The target is the ATP-dependent Clp protease adapter protein ClpS from Sutterella.

Target sequence (residues cited without a prefix): MTVDSSCGTAAEKERGEERSPDRWMVVFLNDDYTPFDWVIDVLIRIFERTPVDAMTVTRSVHQQGRGIAGVYPRVKALRLVAKCMSEARRDGYPFTCIAVPAEGGGLSL

Starting antibody Fv (heavy chain H: and light chain L:, each numbered sequentially): VH: QVQLVQSGAEVKKPGSSVKVSCKASGYTDTKKEMHWVRQAPGQGLEWIGYIIPRYGFTEYNQNFKDKATITADESTNTAYMELSSLRSEDTAFYFCARRRGGYSYWGQGTTVTVSS VL: DIQLTQSPSSLSASVGDRVTMSCKSSQSLYDEDYGGSYLAWYQQKPGKAPKLLIYWGSTLKSGVPSRFSGSGSGTDFTLTISSLQPEDIATYYCHQFGRRGTFGGGTKLEIK

Co-folded model of the target and the binder:
């Protein structure tokens, strides 16, 4: 089952807010069609990763099926996911990314 | 508007190596994939791999990971494919191609002949 | 990896005939969000590079004669030539154009 452009909706609705973790990971999911040059471009432009970091994340997506695009406050993470997913659909790619609470809440990496 | 021009035909002995070039001219984008495709005489098309020249990112068909090495020189808009430890079975046409919703642009092909 | 099976491997037809050939994929190539399939068709004449005819399953590439058309249902694809011309003698390949693209085995078309 693929995750659509929205995430964490049930958990957020359930409690009404406040207890949400400070930090959310944006996770890129692999597919067989999205060109990696597009993935690298999105990581640099939308997620503000350096070219070296973008390549590292892209290799993780290729080799492990997923990669962490970045860790952000919840609102920003959801906004970046929405922008990324919108661009993927505009460009005709099945690319999927999701936002999930960061493990350990607020850990810096 | 994009033209892909490949290096000329090669005749090689078994055990040697060969390096085929593919120069993109006209309008170019070094951040885009350059693919290599093989066609043995009288046979179908077989994908070898690709490179993203700007980043040096490559992906290979498993059947070619020990045979082919794909590189690029961003400054000259040229991609290269080196075939090592040549055998007679490596005799084929080798094409470069750009992937844009299919392979819209192809090089003219380079014949590599491996014979004693 | 995705496998493509083309049939027939060769066929003969007369000038003016309607010609069809098939490409079957081991898994669906349909993209619901885009509304098309990641499948292309190429024409290759002897000694030449392949020429892209159709991509996205049914989109005719600019400059390709309108007698060529593509159709498909996600796993089953057809290339049609509505009225065969002498210059259509070639081998035709289907291709799933993912990053790790795979080609069908080809259909060789000859004129009777």
């Amino acid at each position: 089952m693929t995750v659509d452009s929205s995430c964490g909706t049930a958990a957020e609705k359930e409690r009404g807010e406040e207890r949400s973790p400070d930090r959310w990971m944006v996770v890129f999911l692999n597919d067989d069609y999205t060109p990696f040059d597009w993935v690298i471009d999105v990581l640099i432009r939308i997620f503000e990763r350096t070219p070296v970091d973008a390549m590292t994340v892209t290799r993780s997506v290729h080799q492990q099926g997923r990669g962490i695009a970045g860790v952000y406050p919840r609102v920003k993470a959801l906004r970046l996911v929405a922008k990324c997913m919108s661009e993927a659909r505009r460009d005709g790619y099945p690319f999927t990314c999701i936002a999930v609470p960061a493990e350990g809440g607020g850990l810096s990496l | 508007q994009v033209q892909l021009v490949q290096s000329g035909a090669e005749v090689k002995k078994p055990g040697s190596s060969v390096k085929v070039s593919c120069k993109a001219s006209g309008y170019t984008d070094t951040k885009k994939e350059m693919h290599w495709v093989r066609q043995a005489p009288g046979q179908g098309l077989e994908w070898i791999g690709y490179i993203i020249p700007r980043y040096g990112f490559t992906e290979y068909n498993q059947n070619f990971k020990d045979k082919a090495t794909i590189t690029a020189d961003e400054s000259t808009n040229t991609a290269y494919m080196e075939l090592s430890s040549l055998r007679s079975e490596d005799t084929a046409f080798y094409f470069c191609a750009r992937r844009r919703g299919g392979y819209s642009y192809w090089g003219q092909g380079t014949t590599v002949t491996v014979s004693s | 990896d995705i496998q493509l099976t083309q049939s027939p491997s060769s066929l003969s037809a007369s000038v003016g005939d309607r010609v069809t050939m098939s490409c079957k994929s081991s898994q669906s190539l349909y993209d619901e969000d885009y509304g098309g399939s990641y499948l292309a068709w190429y024409q290759q004449k002897p000694g030449k590079a392949p020429k892209l005819l159709i991509y996205w399953g049914s989109t005719l590439k600019s400059g390709v004669p309108s007698r060529f058309s593509g159709s498909g249902s996600g796993t089953d694809f057809t290339l049609t030539i509505s009225s065969l011309q002498p210059e259509d003698i070639a081998t035709y390949y289907c291709h799933q154009f993912g990053r790790r693209g795979t080609f069908g085995g080809g259909t060789k078309l000859e004129i009777k």

All structures and binding effects described here come from computation, not experiment.

## Mutant 1

What does H:Tyr55Glu/L:Leu29Met do to the starting design, our first template? H:Tyr55 in CDR-H2 rests against Ile40 and Met55, while L:Leu29 in CDR-L1 only grazes Tyr33.

Result: The pair is predicted to impair binding severely, and no reliable complex emerges. A carboxylate probably suits that hydrophobic helical surface poorly, though either mutation could be responsible.

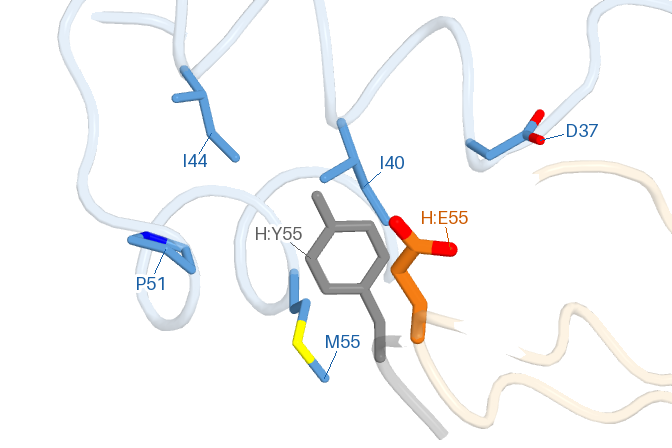
H:Tyr55Glu near Ile40 and Met55, with the old side chain gray, the new one orange and target residues blue. Each close-up shows one of several predicted models, with close polar atoms joined by dashes; the discussion ignores those that don't recur across predictions.

## Mutant 2

How does L:Arg99Asn fare? This CDR-L3 arginine hydrogen-bonds to Asn30 and the backbones of Asp31, Asp32 and Thr34, and lies against Asp32, Thr34, Pro35 and Phe36.

Result: It is expected to hurt badly, leaving the binding mode uncertain. Asparagine is polar but probably too short to span the loop, and it lacks a positive charge to complement the aspartates.

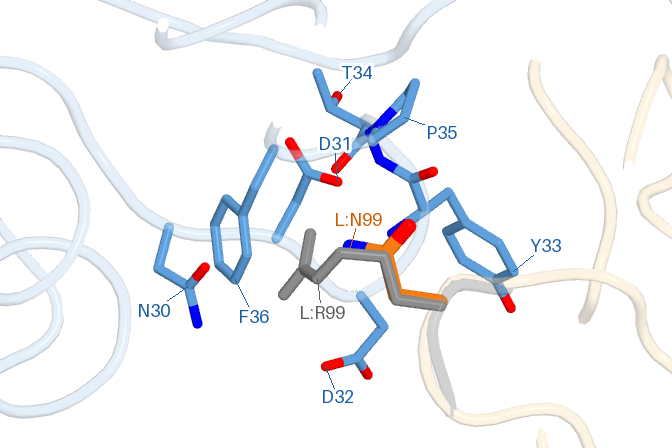
L:Arg99Asn laid onto the template's pose, beside target residues Asn30 to Phe36.

## Mutant 3

In CDR-H1, H:Glu33 sits close to the similarly charged Asp37. What follows from H:Glu33Ile?

Result: By the model, this mutant is far less likely to bind, and it finds no convincing placement. Removing a charge repulsion is evidently not enough. The branched, nonpolar isoleucine may fit poorly here.

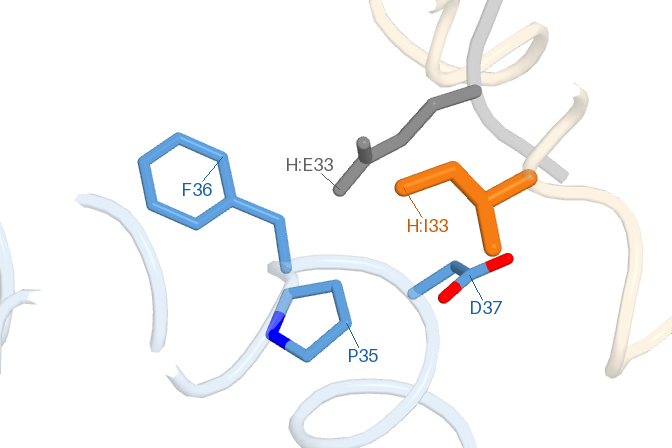
H:Glu33Ile beside Pro35, Phe36 and Asp37.

## Mutant 4

What about H:Arg99Lys/L:Gly98Leu? H:Arg99 in CDR-H3 hydrogen-bonds to the Tyr33 backbone, and L:Gly98 in CDR-L3 brushes Asp32 and Tyr33.

Result: The combination is predicted to be strongly deleterious, with no dependable pose. Lysine may not reproduce arginine's hydrogen bonding, or leucine may crowd the loop next to L:Arg99. The two effects cannot be separated.

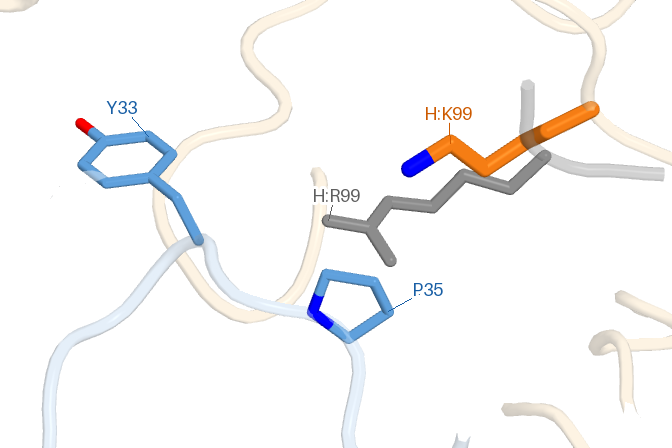
H:Arg99Lys laid onto the template's pose, near Tyr33 and Pro35.

## Mutant 5

L:Asp33 in CDR-L1 lies against Arg89 and forms a salt bridge with it. What happens when L:Asp33Glu lengthens the side chain?

Result: The mutation is predicted to be neutral, so the template stays. The glutamate makes no lasting contact with the target, which suggests that the salt bridge contributes little.

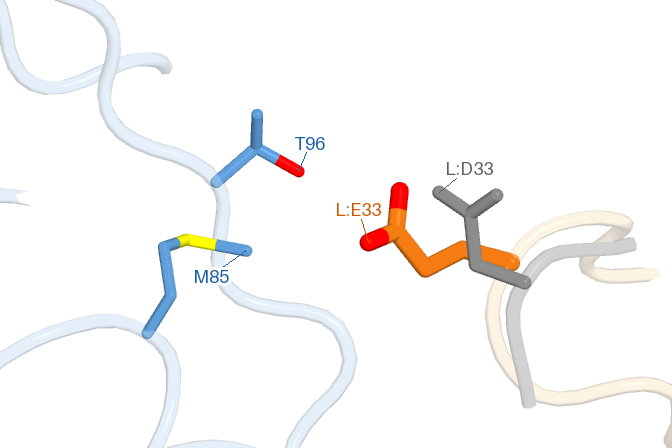
L:Asp33Glu with the old binder laid onto the new pose, showing Met85 and Thr96.

## Mutant 6

What is the effect of H:Phe57Gln/L:Gly98Ile? H:Phe57 in CDR-H2 nestles against Phe36, Thr58 and Arg59, while L:Gly98 lightly touches Asp32 and Tyr33.

Result: This mutant is predicted to bind much more weakly, and its position on the target is unresolved. Losing the aromatic ring is a plausible cause. So is bulk at L:98, a feature shared with mutant 4.

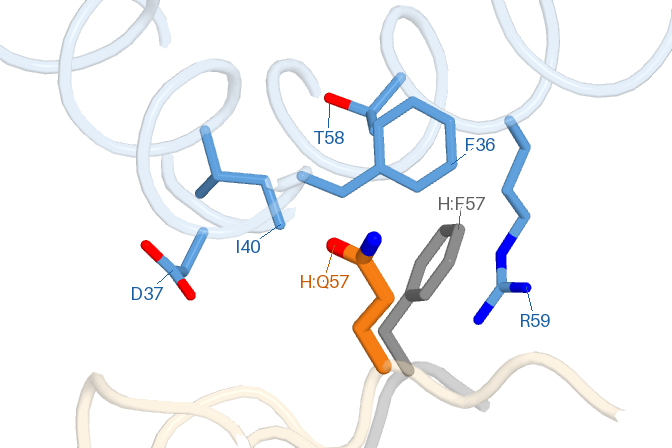
H:Phe57Gln laid onto the template's pose, near Phe36, Thr58 and Arg59.

## Mutant 7

L:Asp31 in CDR-L1 makes only glancing contact with Gly92, Tyr93 and Pro94. How does L:Asp31Tyr change things?

Result: It is predicted to improve binding greatly and becomes the template. The tyrosine covers these loop residues and hydrogen-bonds to Arg89 and the Tyr93 backbone. Its broad ring probably fills space that aspartate left open.

The heavy chain adjusts too. H:Phe57 reaches Ile40 and H:Glu33 bonds to the Phe36 backbone, while the H:Lys32 salt bridge to Asp37 and the H:Arg99 bond to Tyr33 disappear.

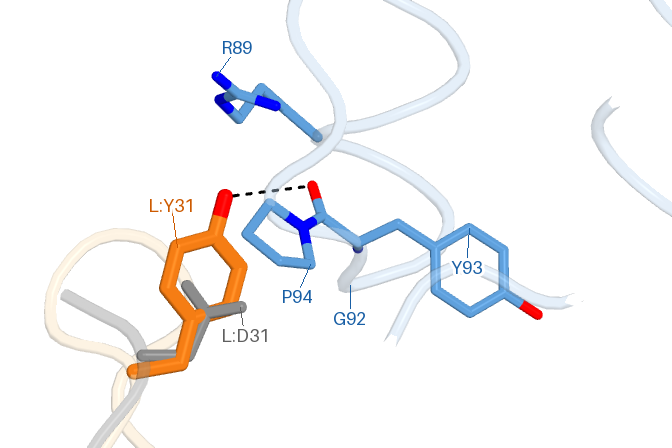
L:Asp31Tyr beside Arg89, Gly92, Tyr93 and Pro94.

## Mutant 8

H:Gly101 in CDR-H3 has no consistent contact with the target. What does H:Gly101His bring?

Result: Predicted binding is essentially unchanged, and the mutation is set aside. Histidine hydrogen-bonds to the Asp91 backbone and leans on Gly92 and Tyr93. However, L:Tyr31 loses its Arg89 bond and Gly92 contact, so gains and losses may cancel.

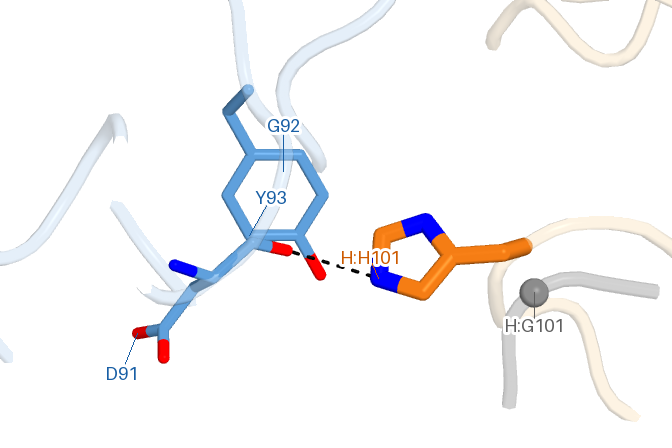
H:Gly101His beside Asp91, Gly92 and Tyr93.

## Mutant 9

How do the neighboring mutations L:Asp33Glu/L:Tyr34Thr behave together? L:Asp33 forms the salt bridge with Arg89, and L:Tyr34 rests on Gly92.

Result: The pair is expected to help, and both are carried forward. Glutamate lies against Arg89 and Pro94 and bonds to Arg89 through its own backbone. Threonine contacts Gly92, Tyr93 and Pro94, while H:Lys32 and H:Arg99 recover their lost bonds. A smaller residue may let CDR-L1 settle closer, but threonine is not tested alone.

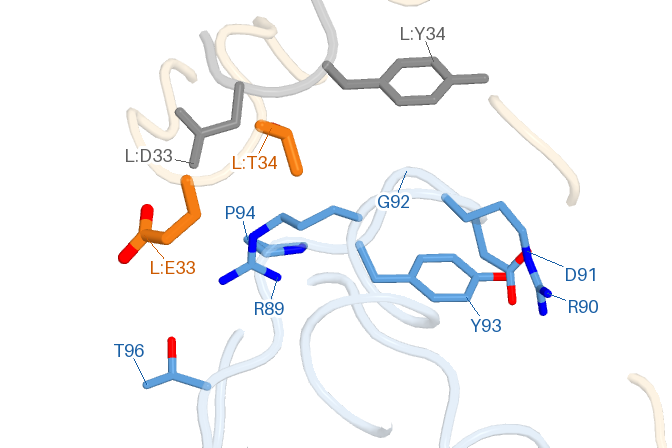
L:Asp33Glu/L:Tyr34Thr beside target residues Arg89 to Pro94.

## Mutant 10

What comes of H:Glu33Ala/H:Gly101His? The backbone of H:Glu33 bonds to Asp37, with the two negative charges close together. H:Gly101 still has no regular partner.

Result: This mutant is predicted to bind more tightly and becomes the template. Alanine keeps the backbone bond, and histidine again engages Asp91, Gly92 and Tyr93. H:Tyr55 gains Ile44 and Pro51, although the H:Lys32 salt bridge is lost.

Alanine plausibly relieves the repulsion without isoleucine's bulk. Histidine alone was predicted to be neutral, but on an earlier template, so the credit remains shared.

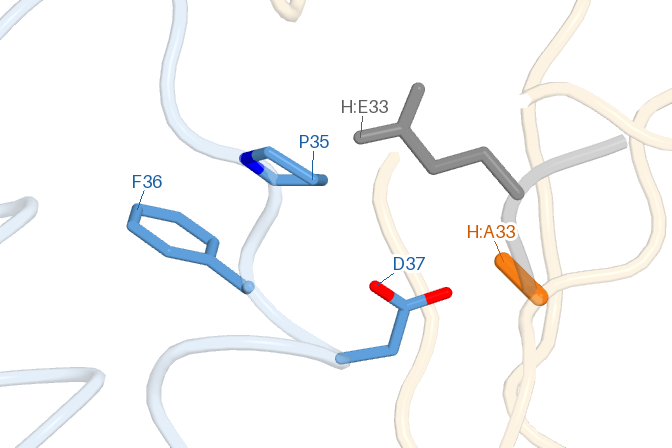
H:Glu33Ala beside Pro35, Phe36 and Asp37.

## Mutant 11

Where does H:Ile52Met/L:Glu33Asp lead? H:Ile52 in CDR-H2 sits against Asp37. L:Glu33 touches Arg89 and Pro94, with a backbone bond to Arg89.

Result: The pair is predicted to be highly deleterious. Methionine extends to Ile40 and aspartate restores the Arg89 salt bridge, while H:Phe57 loses Thr58. These contacts do not readily explain so large a drop.

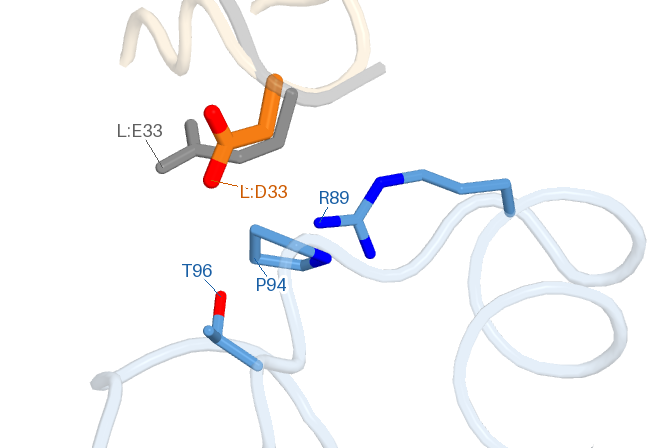
L:Glu33Asp near Arg89, Pro94 and Thr96.

## Mutant 12

And what of L:Glu33Asp alone, replacing the same glutamate that lies against Arg89 and Pro94?

Result: It is predicted to be neutral, and glutamate stays. The salt bridge returns in place of the backbone bond and packing, apparently an even trade. This points to H:Ile52Met as the main problem in mutant 11, perhaps because the longer side chain disturbs CDR-H2.

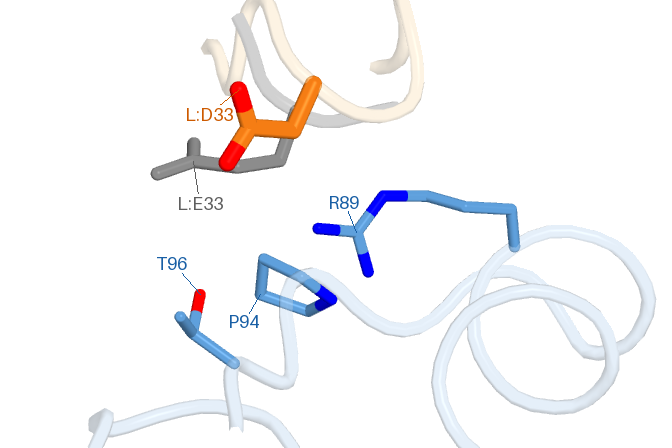
The single mutation L:Glu33Asp beside Arg89, Pro94 and Thr96.

## Mutant 13

How does the template respond to H:Tyr55Ser/H:Arg100Lys? H:Tyr55 now covers Ile40, Ile44, Pro51 and Met55, whereas H:Arg100 in CDR-H3 only skims Tyr93.

Result: The mutations are expected to hurt. Serine retains only Met55, and H:Phe57 loses Ile40 and Thr58. Lysine skims Tyr93 much as arginine did, so reduced hydrophobic coverage is the likelier cause, though it is not isolated.

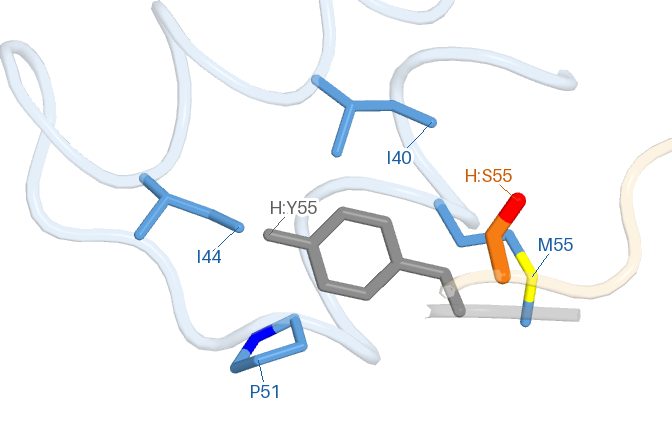
H:Tyr55Ser near Ile40, Ile44, Pro51 and Met55.

## Mutant 14

L:Thr34 lies along Gly92, Tyr93 and Pro94. What does L:Thr34Arg do there?

Result: By the model, the mutant is about as likely to bind as the template, which is retained. Arginine finds no stable contact, but L:Tyr31 shifts onto Gly92 and Tyr93 and bonds to the Tyr93 backbone. This neighbor seems to compensate, so threonine's own contacts look replaceable.

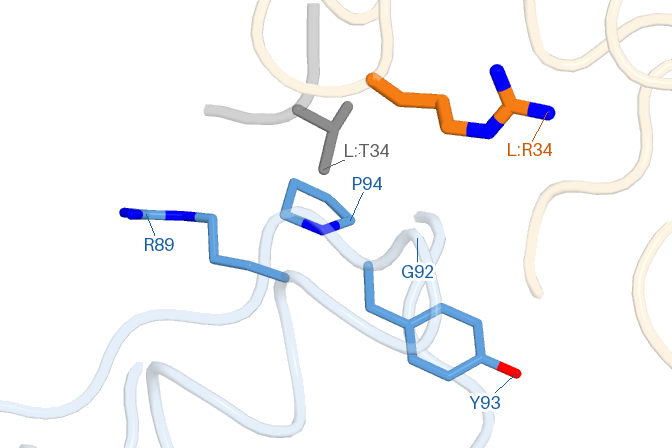
L:Thr34Arg near Arg89, Gly92, Tyr93 and Pro94.

## Mutant 15

What happens when H:Tyr50Ile/L:Tyr31Phe replaces both tyrosines? H:Tyr50 in CDR-H2 just reaches Phe36, and L:Tyr31 rests on Tyr33 and Pro94.

Result: The pair is predicted to be neutral and is not adopted. Phenylalanine keeps the same partners, suggesting that the ring matters more than the hydroxyl in this template. Isoleucine settles against Phe36, as do H:Ile52 and H:Glu59, without a net predicted gain.

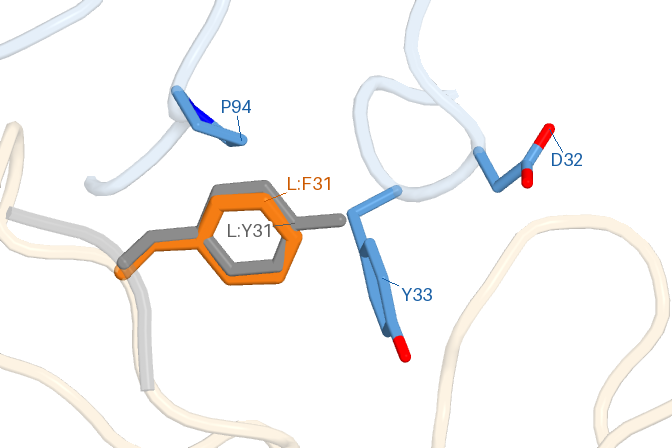
L:Tyr31Phe beside Asp32, Tyr33 and Pro94.

## Mutant 16

What is the outcome of H:His101Arg/L:Phe97Pro? H:His101 bonds to the Asp91 backbone and contacts Gly92 and Tyr93. L:Phe97 in CDR-L3 only grazes Tyr33.

Result: Little change in binding is predicted, and the template stands. Arginine gives up histidine's contacts and merely brushes Tyr33. Proline and H:Arg99 now press against Tyr33, and L:Trp56 hydrogen-bonds to it, which may offset the loss.

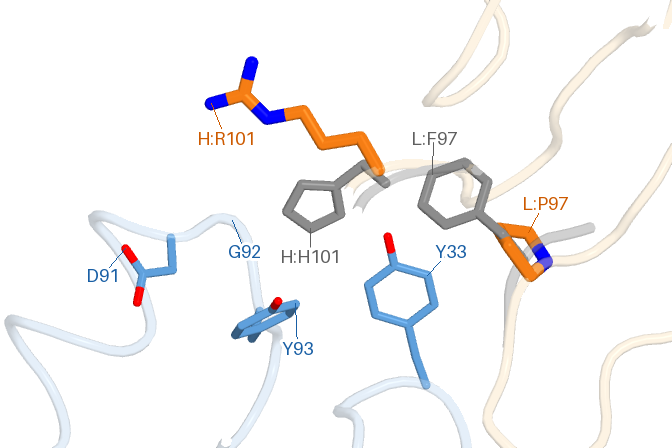
H:His101Arg/L:Phe97Pro near Tyr33, Asp91, Gly92 and Tyr93.

## The best design

Mutant 10 is the best overall, differing from the start by H:Glu33Ala/H:Gly101His/L:Asp31Tyr/L:Asp33Glu/L:Tyr34Thr. It is predicted to bind much more tightly than the starting design, and its interface is modelled with confidence.

Final sequence: VH: QVQLVQSGAEVKKPGSSVKVSCKASGYTDTKKAMHWVRQAPGQGLEWIGYIIPRYGFTEYNQNFKDKATITADESTNTAYMELSSLRSEDTAFYFCARRRHGYSYWGQGTTVTVSS VL: DIQLTQSPSSLSASVGDRVTMSCKSSQSLYYEETGGSYLAWYQQKPGKAPKLLIYWGSTLKSGVPSRFSGSGSGTDFTLTISSLQPEDIATYYCHQFGRRGTFGGGTKLEIK

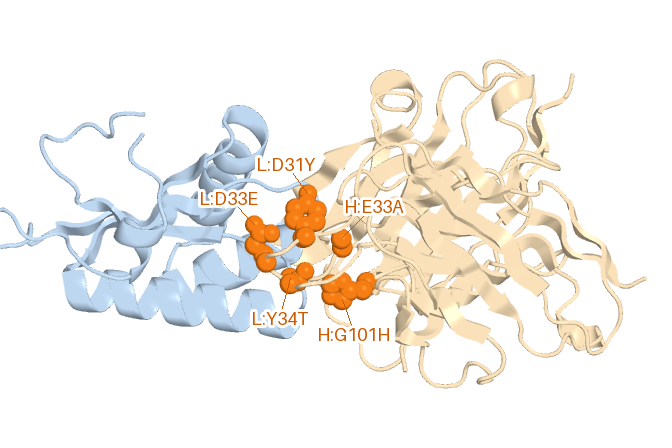
The final complex, with the target pale blue, the binder pale orange and side chains that differ from the start as orange spheres.

## What this target wants

On the Asn30 to Phe36 stretch, the predictions favor the long, hydrogen-bonding side chain of L:Arg99. On the helical surface around Phe36, Ile40, Ile44 and Met55, they favor aromatic rings at H:55 and H:57, although polar replacements were tested only alongside other mutations. Beside Asp37, they favor isoleucine at H:52 and a small, uncharged residue at H:33.

Near Tyr33 and the Gly92 to Pro94 loop, the clearest predicted gain comes from an aromatic ring at L:31. L:Tyr38 and L:Trp56 also cover this region but were never varied. L:33 accepts either acidic residue, L:34 takes threonine or arginine, and H:101 appears tolerant.

The predictions argue against asparagine at L:99, isoleucine at H:33, methionine at H:52 and, less certainly, bulk at L:98 or lysine at H:99. They give little reason to chase a salt bridge to Arg89. What they favor most is aromatic coverage of the target's nonpolar surfaces, with L:Arg99 left in place.